An arginine beside a patch of nonpolar side chains marked the largely helical site studied here, on mitochondrial zinc maintenance protein 1 from Cyberlindnera jadinii. All structures and binding outcomes below came from a prediction model, and none was measured.

Target sequence: MSRPVLTVYELLQLSTKEQNRRLLVRLYRLSHQLPKRKYQDVYGRLIRQRCLIPYERRLELVLNKQSTELNKEQQLQRRLNTLAFLEDALLRRDGSKHRIVMNLLEHELSKRVYILRHVKASPALENSMDHLHYWEPGNPLYNHDLLASTRLFDQCLMMANESAQMEL

Starting minibinder: MSDKKKYIRFVQKMNLIFFEKLMDVLLQLIKVVKDDKLKDKLKKLINKTWKEVDKRYKKRHEEIKKLLKK

This is the structural model for those sequences.
Amino acid sequence: MSRPVLTVYELLQLSTKEQNRRLLVRLYRLSHQLPKRKYQDVYGRLIRQRCLIPYERRLELVLNKQSTELNKEQQLQRRLNTLAFLEDALLRRDGSKHRIVMNLLEHELSKRVYILRHVKASPALENSMDHLHYWEPGNPLYNHDLLASTRLFDQCLMMANESAQMEL
Amino acid sequence: MSDKKKYIRFVQKMNLIFFEKLMDVLLQLIKVVKDDKLKDKLKKLINKTWKEVDKRYKKRHEEIKKLLKK
């Protein structure tokens, strides 16, 4: 039995707190569809990062762009587009969407494993990655060789998000 | 092999893995997107990405050649 589809109309009837709760519950439950603990862990880290860093701030950091002011309905629609994409990928197992999600997870996993391995893992470094501090020009990791190609990936992802009206 | 050579080879290996993942993401996005304008933007992004990765790969290749000559 598939879950009922959340709509912008339904969410707009709720407080901001309840909107976020409904979206987060659905997002976190999708982790159970991932095949290995390592993917589930990195998926959870990505959800935390997206909660800690609003999409608009991520857009500024990654693309050096000011976001267009969106009304509440437009903001919610982007989040619902993202949830629907993830549900298609992980629950309905759409082949192309599933490959995209797994590549995104593998990218983040590789970024964290290899950077942490070479910069000595610590809670402070993991916190820096969760807050995207390494995208700030003054950060010691800003020009790190390992991040150079991961930055291109992240920049392309943000361009795709802007084109498809998602927040992946 | 020196630790510097090991590090540079590791960086090059990771760059190829990241590039393969990125290209697959972009190609799969083209398949799932219905909007022709978005498809065109993604195709342009793929071309730009390919050029940038080629530039970076050539740079890394020269660094490795230099180290391997001893």

Below, residues numbered up to 70 belong to the binder and all higher numbers to the target, whose arginine was R99. The binder's first helix ran along the site from target H118 to K97, and its second lay against the stretch from D145 to A164. Each mutant was built on the best design so far and compared with it.

R60K changed a second-helix arginine that formed a salt bridge with target D145. The mutation was predicted to be neutral and was not kept. The lysine found no stable partner, which suggested that this bridge contributed little.

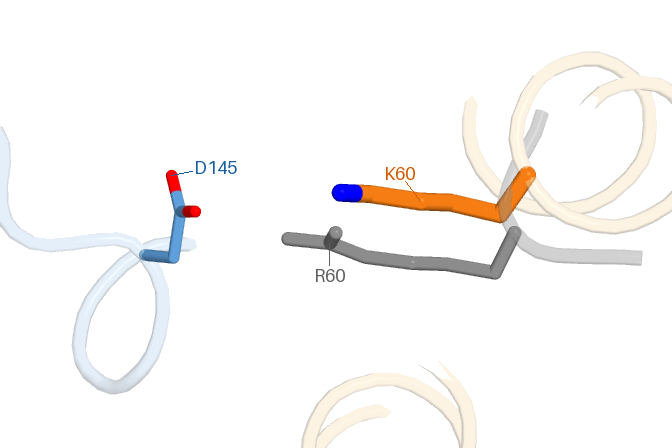
R60K near target D145, with the old side chain in gray, the new one in orange and target residues in blue. Each close-up shows one of several predicted models, with close polar atoms joined by dashes; the text counts only contacts that most of the models share.

D24Q and K31D came together on the first helix. D24 had a salt bridge with R99 and a hydrogen bond to N103, while K31 only grazed S96. Predicted affinity was far lower. The model could not place the binder reliably, so the new contacts were unknown, though losing the charge opposite R99 was a plausible cause.

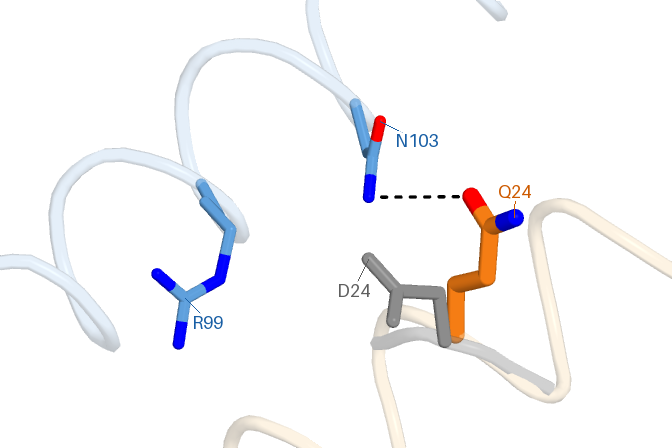
D24Q with target R99 and N103.

D24N altered the same aspartate, alongside E52M, whose glutamate lay against L152. This mutant was much less likely to bind, by the model, and its placement was also uncertain. Asparagine keeps aspartate's shape without its charge, again pointing to the R99 bridge, but neither mutation at position 24 was tested alone.

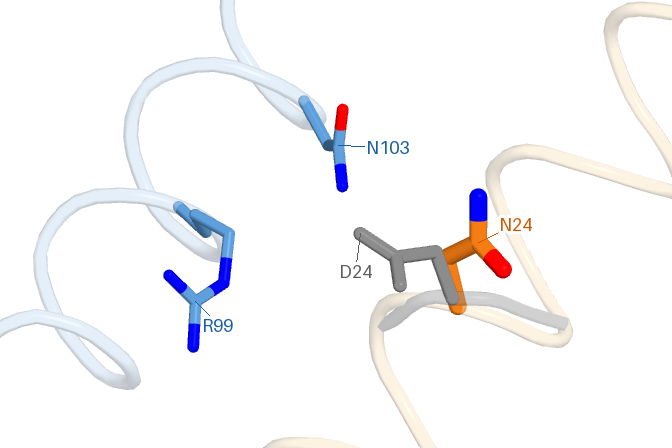
D24N with target R99 and N103.

V25A shortened a valine nestled against I100, N103 and F153, and Q28M replaced a glutamine that hydrogen-bonded to S96 and leaned on R99 and I100. The pair was predicted to be deleterious. No dependable binding arrangement emerged; lost nonpolar bulk, the missing hydrogen bond, or both might have been responsible.

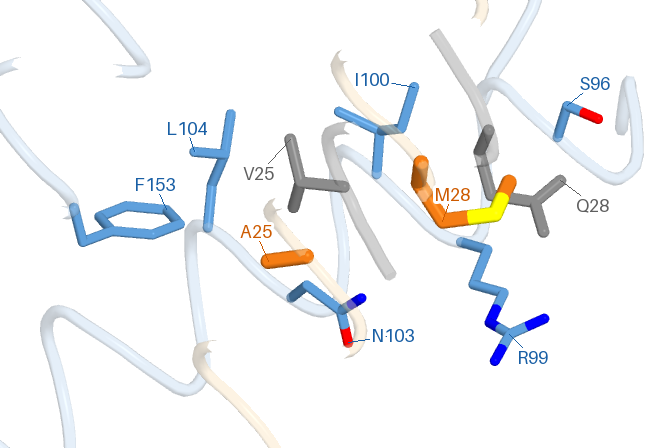
Q28M and V25A with target S96, R99, I100, N103, L104 and F153.

K31R changed the lysine skimming S96, and T49V a threonine resting on L152 and C156. By the score, the mutant was about level with the starting design, which stayed. R31 still only skimmed S96, and V49 just brushed C156, so the extra nonpolar character apparently found little use.

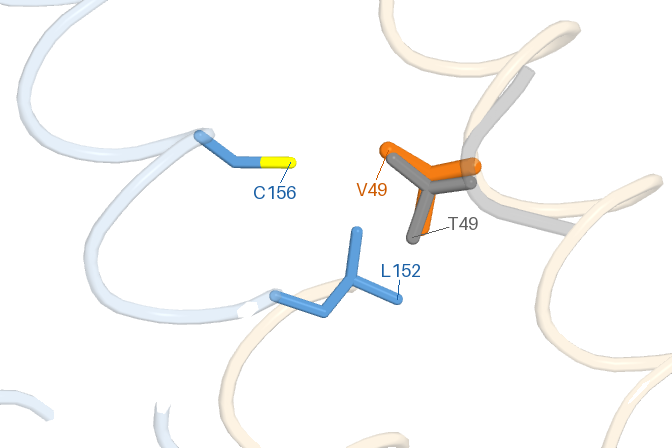
T49V with target L152 and C156.

Y7D replaced a tyrosine in light contact with H144, D145 and L146, while Q28D changed the hydrogen-bonding partner of S96. Predicted affinity was lower. D7 lost touch with the target. D28 formed a salt bridge with R99, but the S96 bond disappeared, as did the links from D24 to R99 and N103 and from R60 to D145. The new acid may have displaced D24 instead of reinforcing it.

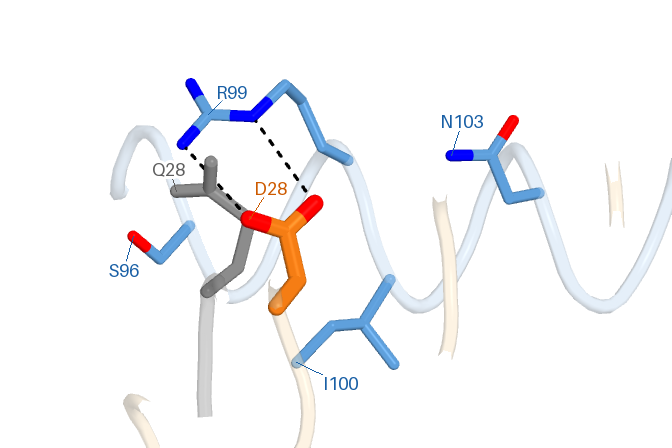
Q28D with target S96, R99, I100 and N103.

V32L enlarged a valine that sat against K97. The model rated this mutant less likely to bind. The leucine made only glancing contact with F85, S163, A164 and M166, and although L26 reached C156, V11, M14 and F18 lost their contacts with L146, Y114 and S110, respectively. The added bulk probably nudged the first helix out of its seat.

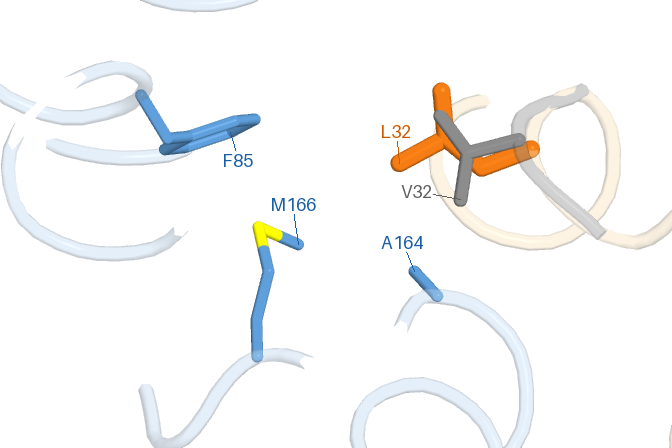
V32L with target F85, A164 and M166, the old binder overlaid on the new pose.

K21R changed a first-helix lysine lying against E106, and L38T a second-helix leucine touching S163 and A164. Together they were predicted to be beneficial, and the mutant became the best design so far. R21 spread across N103, E106, H107 and F153 and hydrogen-bonded to S110, as suits a broad, flat guanidinium group. T38 kept the leucine's neighbors and added a hydrogen bond to the S163 backbone. Either could have supplied the gain.

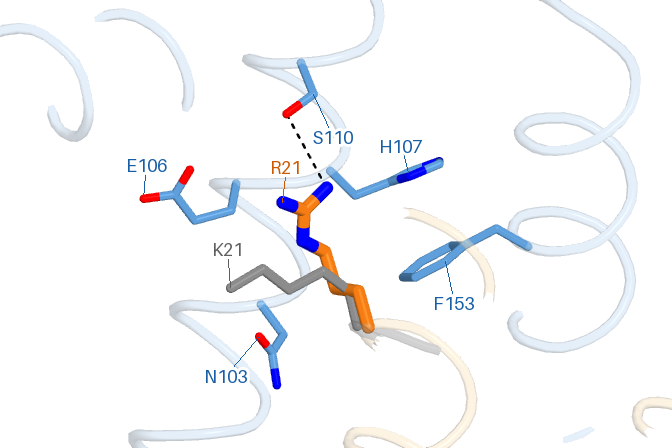
K21R with target N103, E106, H107, S110 and F153.

K48F replaced a lysine that scarcely reached M159, and Y57E a tyrosine with no lasting target contact. The mutant was superior by the score, and both mutations were carried forward. F48 settled against C156 and M159, whose sulfur-containing side chains pair well with aromatic rings, and Y7 picked up D145. E57 stayed off the target, making F48 the likelier contributor, though it was not isolated.

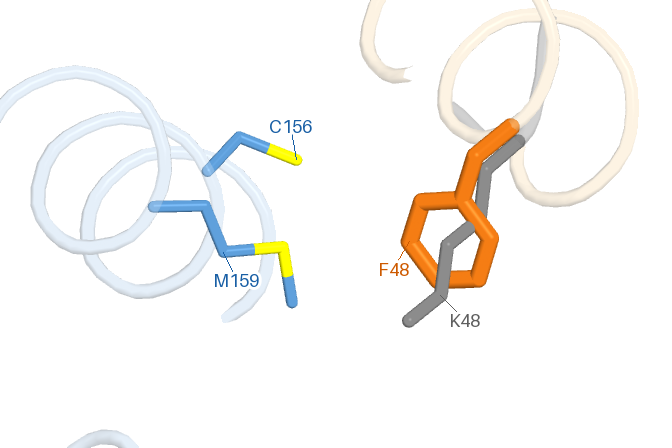
K48F with target C156 and M159.

F18N removed a ring lodged by H107, S110, S149 and T150, and Q28T shortened the glutamine bonded to S96. Predicted affinity dropped sharply. N18 had no persistent contact, and T28 touched S96 and I100 without the hydrogen bond. The binder shifted, with F10 leaving Y114 and H118 and D3 pairing with R151. The phenylalanine and glutamine may both have helped hold the helix in register.

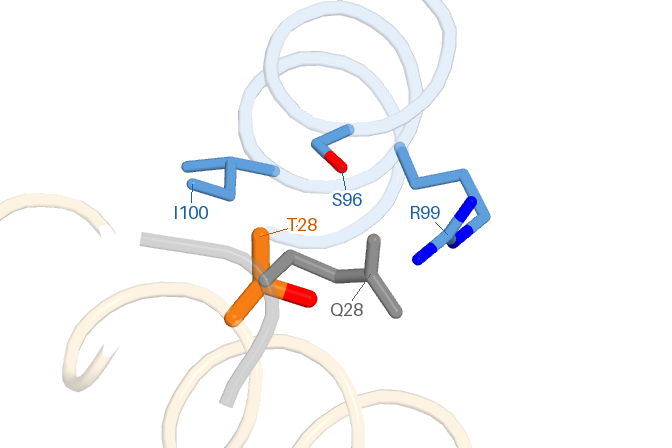
Q28T with target S96, R99 and I100.

L26Y enlarged a leucine at the fringe of A160, and K41T shortened a lysine resting on S163. This combination was inferior by the score. T41 retained S163, and Y26 reached C156, but L45 and T49 both lost that cysteine. The tyrosine may have crowded the second helix away.

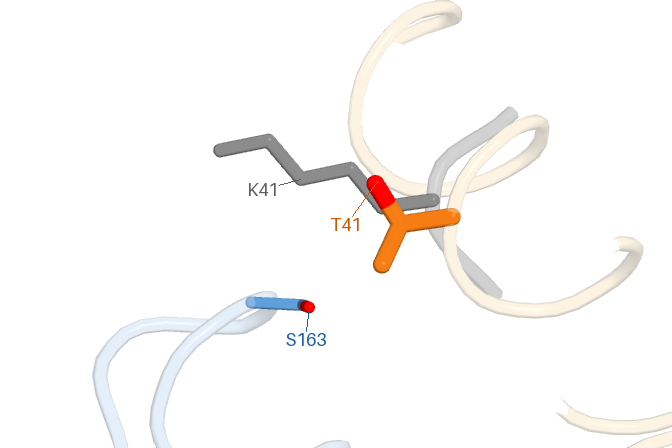
K41T with target S163.

L26A trimmed that same leucine, while L45W enlarged one seated on C156, M159 and A160. The pair was predicted to be strongly deleterious. A26 made no regular contact, W45 kept only M159, and F48 came off both C156 and M159. Tryptophan was probably too large here, although the alanine could also have loosened packing between the binder's helices.

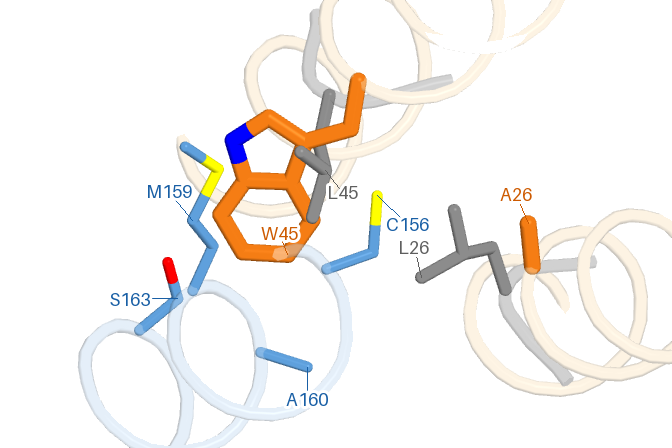
L45W and L26A with target C156, M159, A160 and S163.

F10D put an acid in place of a ring touching Y114, H118 and L146. Predicted affinity was about unchanged, and the mutation was not adopted. D10 merely grazed Y114 and H118, and Y7 left D145, while V25 gained L104 and L42 gained S163. Either the ring mattered less than its contacts implied, or those gains compensated.

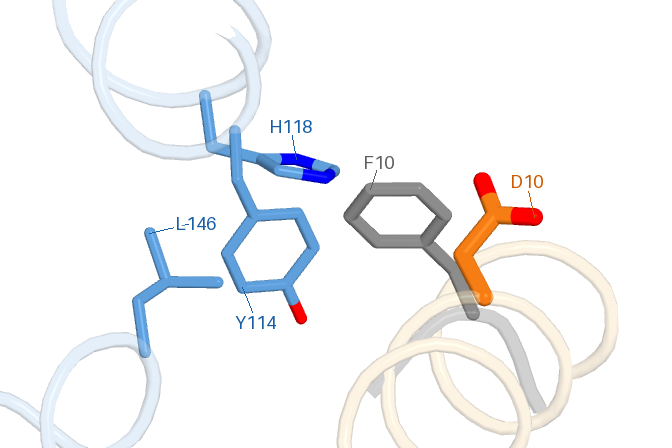
F10D with target Y114, H118 and L146.

V53I lengthened a second-helix valine that had marginal contact with L152. The mutant was more likely to bind, by the model, and became the best design so far. I53 remained just as marginal, but F19 came to rest on L152 while F48 lost C156. The benefit was perhaps indirect, since the isoleucine's own contacts did not explain it.

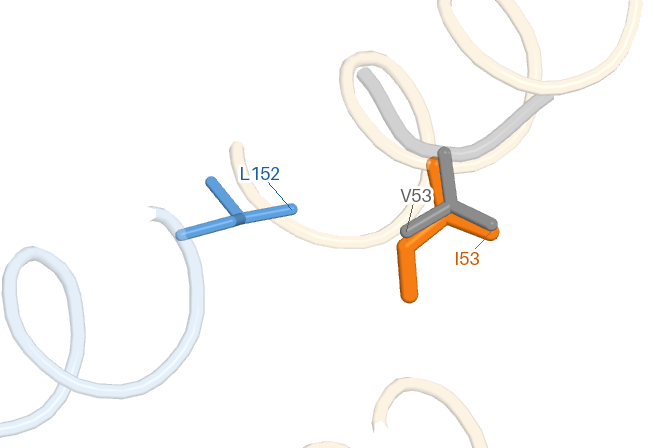
V53I with target L152.

E52P and R56E changed second-helix residues that both lay against L152. The result was far inferior by the score. Neither new side chain held on to the target. Proline disrupts helices, and E56 brought a negative charge toward the region of target D145, so either could have done the damage.

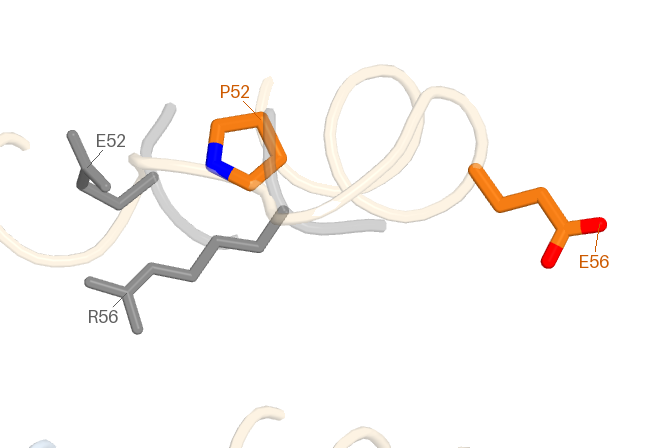
R56E and E52P, the old binder overlaid on the new pose, with no target residue near enough to draw.

F19L and R56K were conservative changes to residues that also rested on L152. They were predicted to be deleterious. L19 kept that contact, but K56 did not; elsewhere L29 left F85, and L45 left C156 and A160. As with R56E, losing arginine's reach may have mattered, though the companion mutation prevented a firm conclusion.

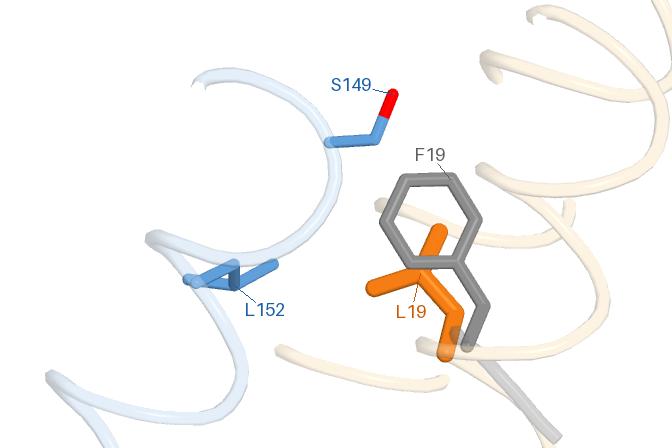
F19L with target S149 and L152.

The best design overall carried K21R, L38T, K48F, V53I and Y57E. Its predicted affinity was far higher than that of the starting design, and its interface was modelled with confidence.

Final sequence: MSDKKKYIRFVQKMNLIFFERLMDVLLQLIKVVKDDKTKDKLKKLINFTWKEIDKREKKRHEEIKKLLKK

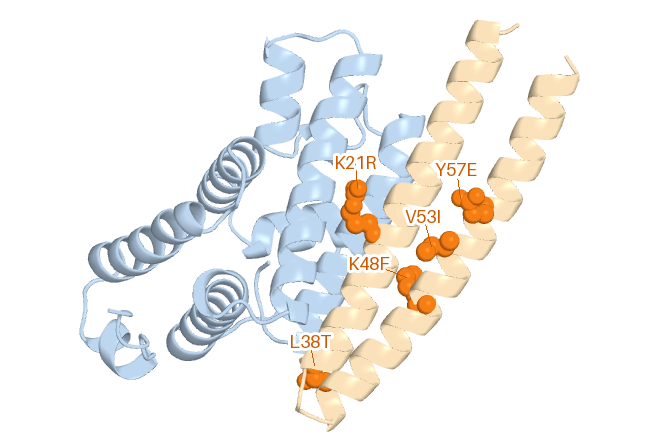
The whole final complex, with the target in pale blue, the binder in pale orange and side chains that differ from the start as orange spheres.

The predictions favored a nonpolar core with well-matched polar edges, though most evidence came from paired mutations. On the binder's first helix, that meant an acid at position 24 facing target R99 and N103, glutamine at 28 for S96, and arginine at 21 reaching E106 and S110. Between and beyond these, an aromatic ring at 18 sat by S149 and T150, while L22 and V25 covered F153. On the second helix, leucine at 45 and phenylalanine at 48 suited the patch around C156 and M159, threonine fitted at 38, and isoleucine was preferred to valine at 53. F19, E52 and R56 lay around L152. The ring at 10 and the arginine at 60 appeared replaceable. The predictions argued against extra bulk at 26, 32 or 45, shrinking 25, neutralizing 24, adding a competing acid at 28, replacing R56 and putting proline in the second helix.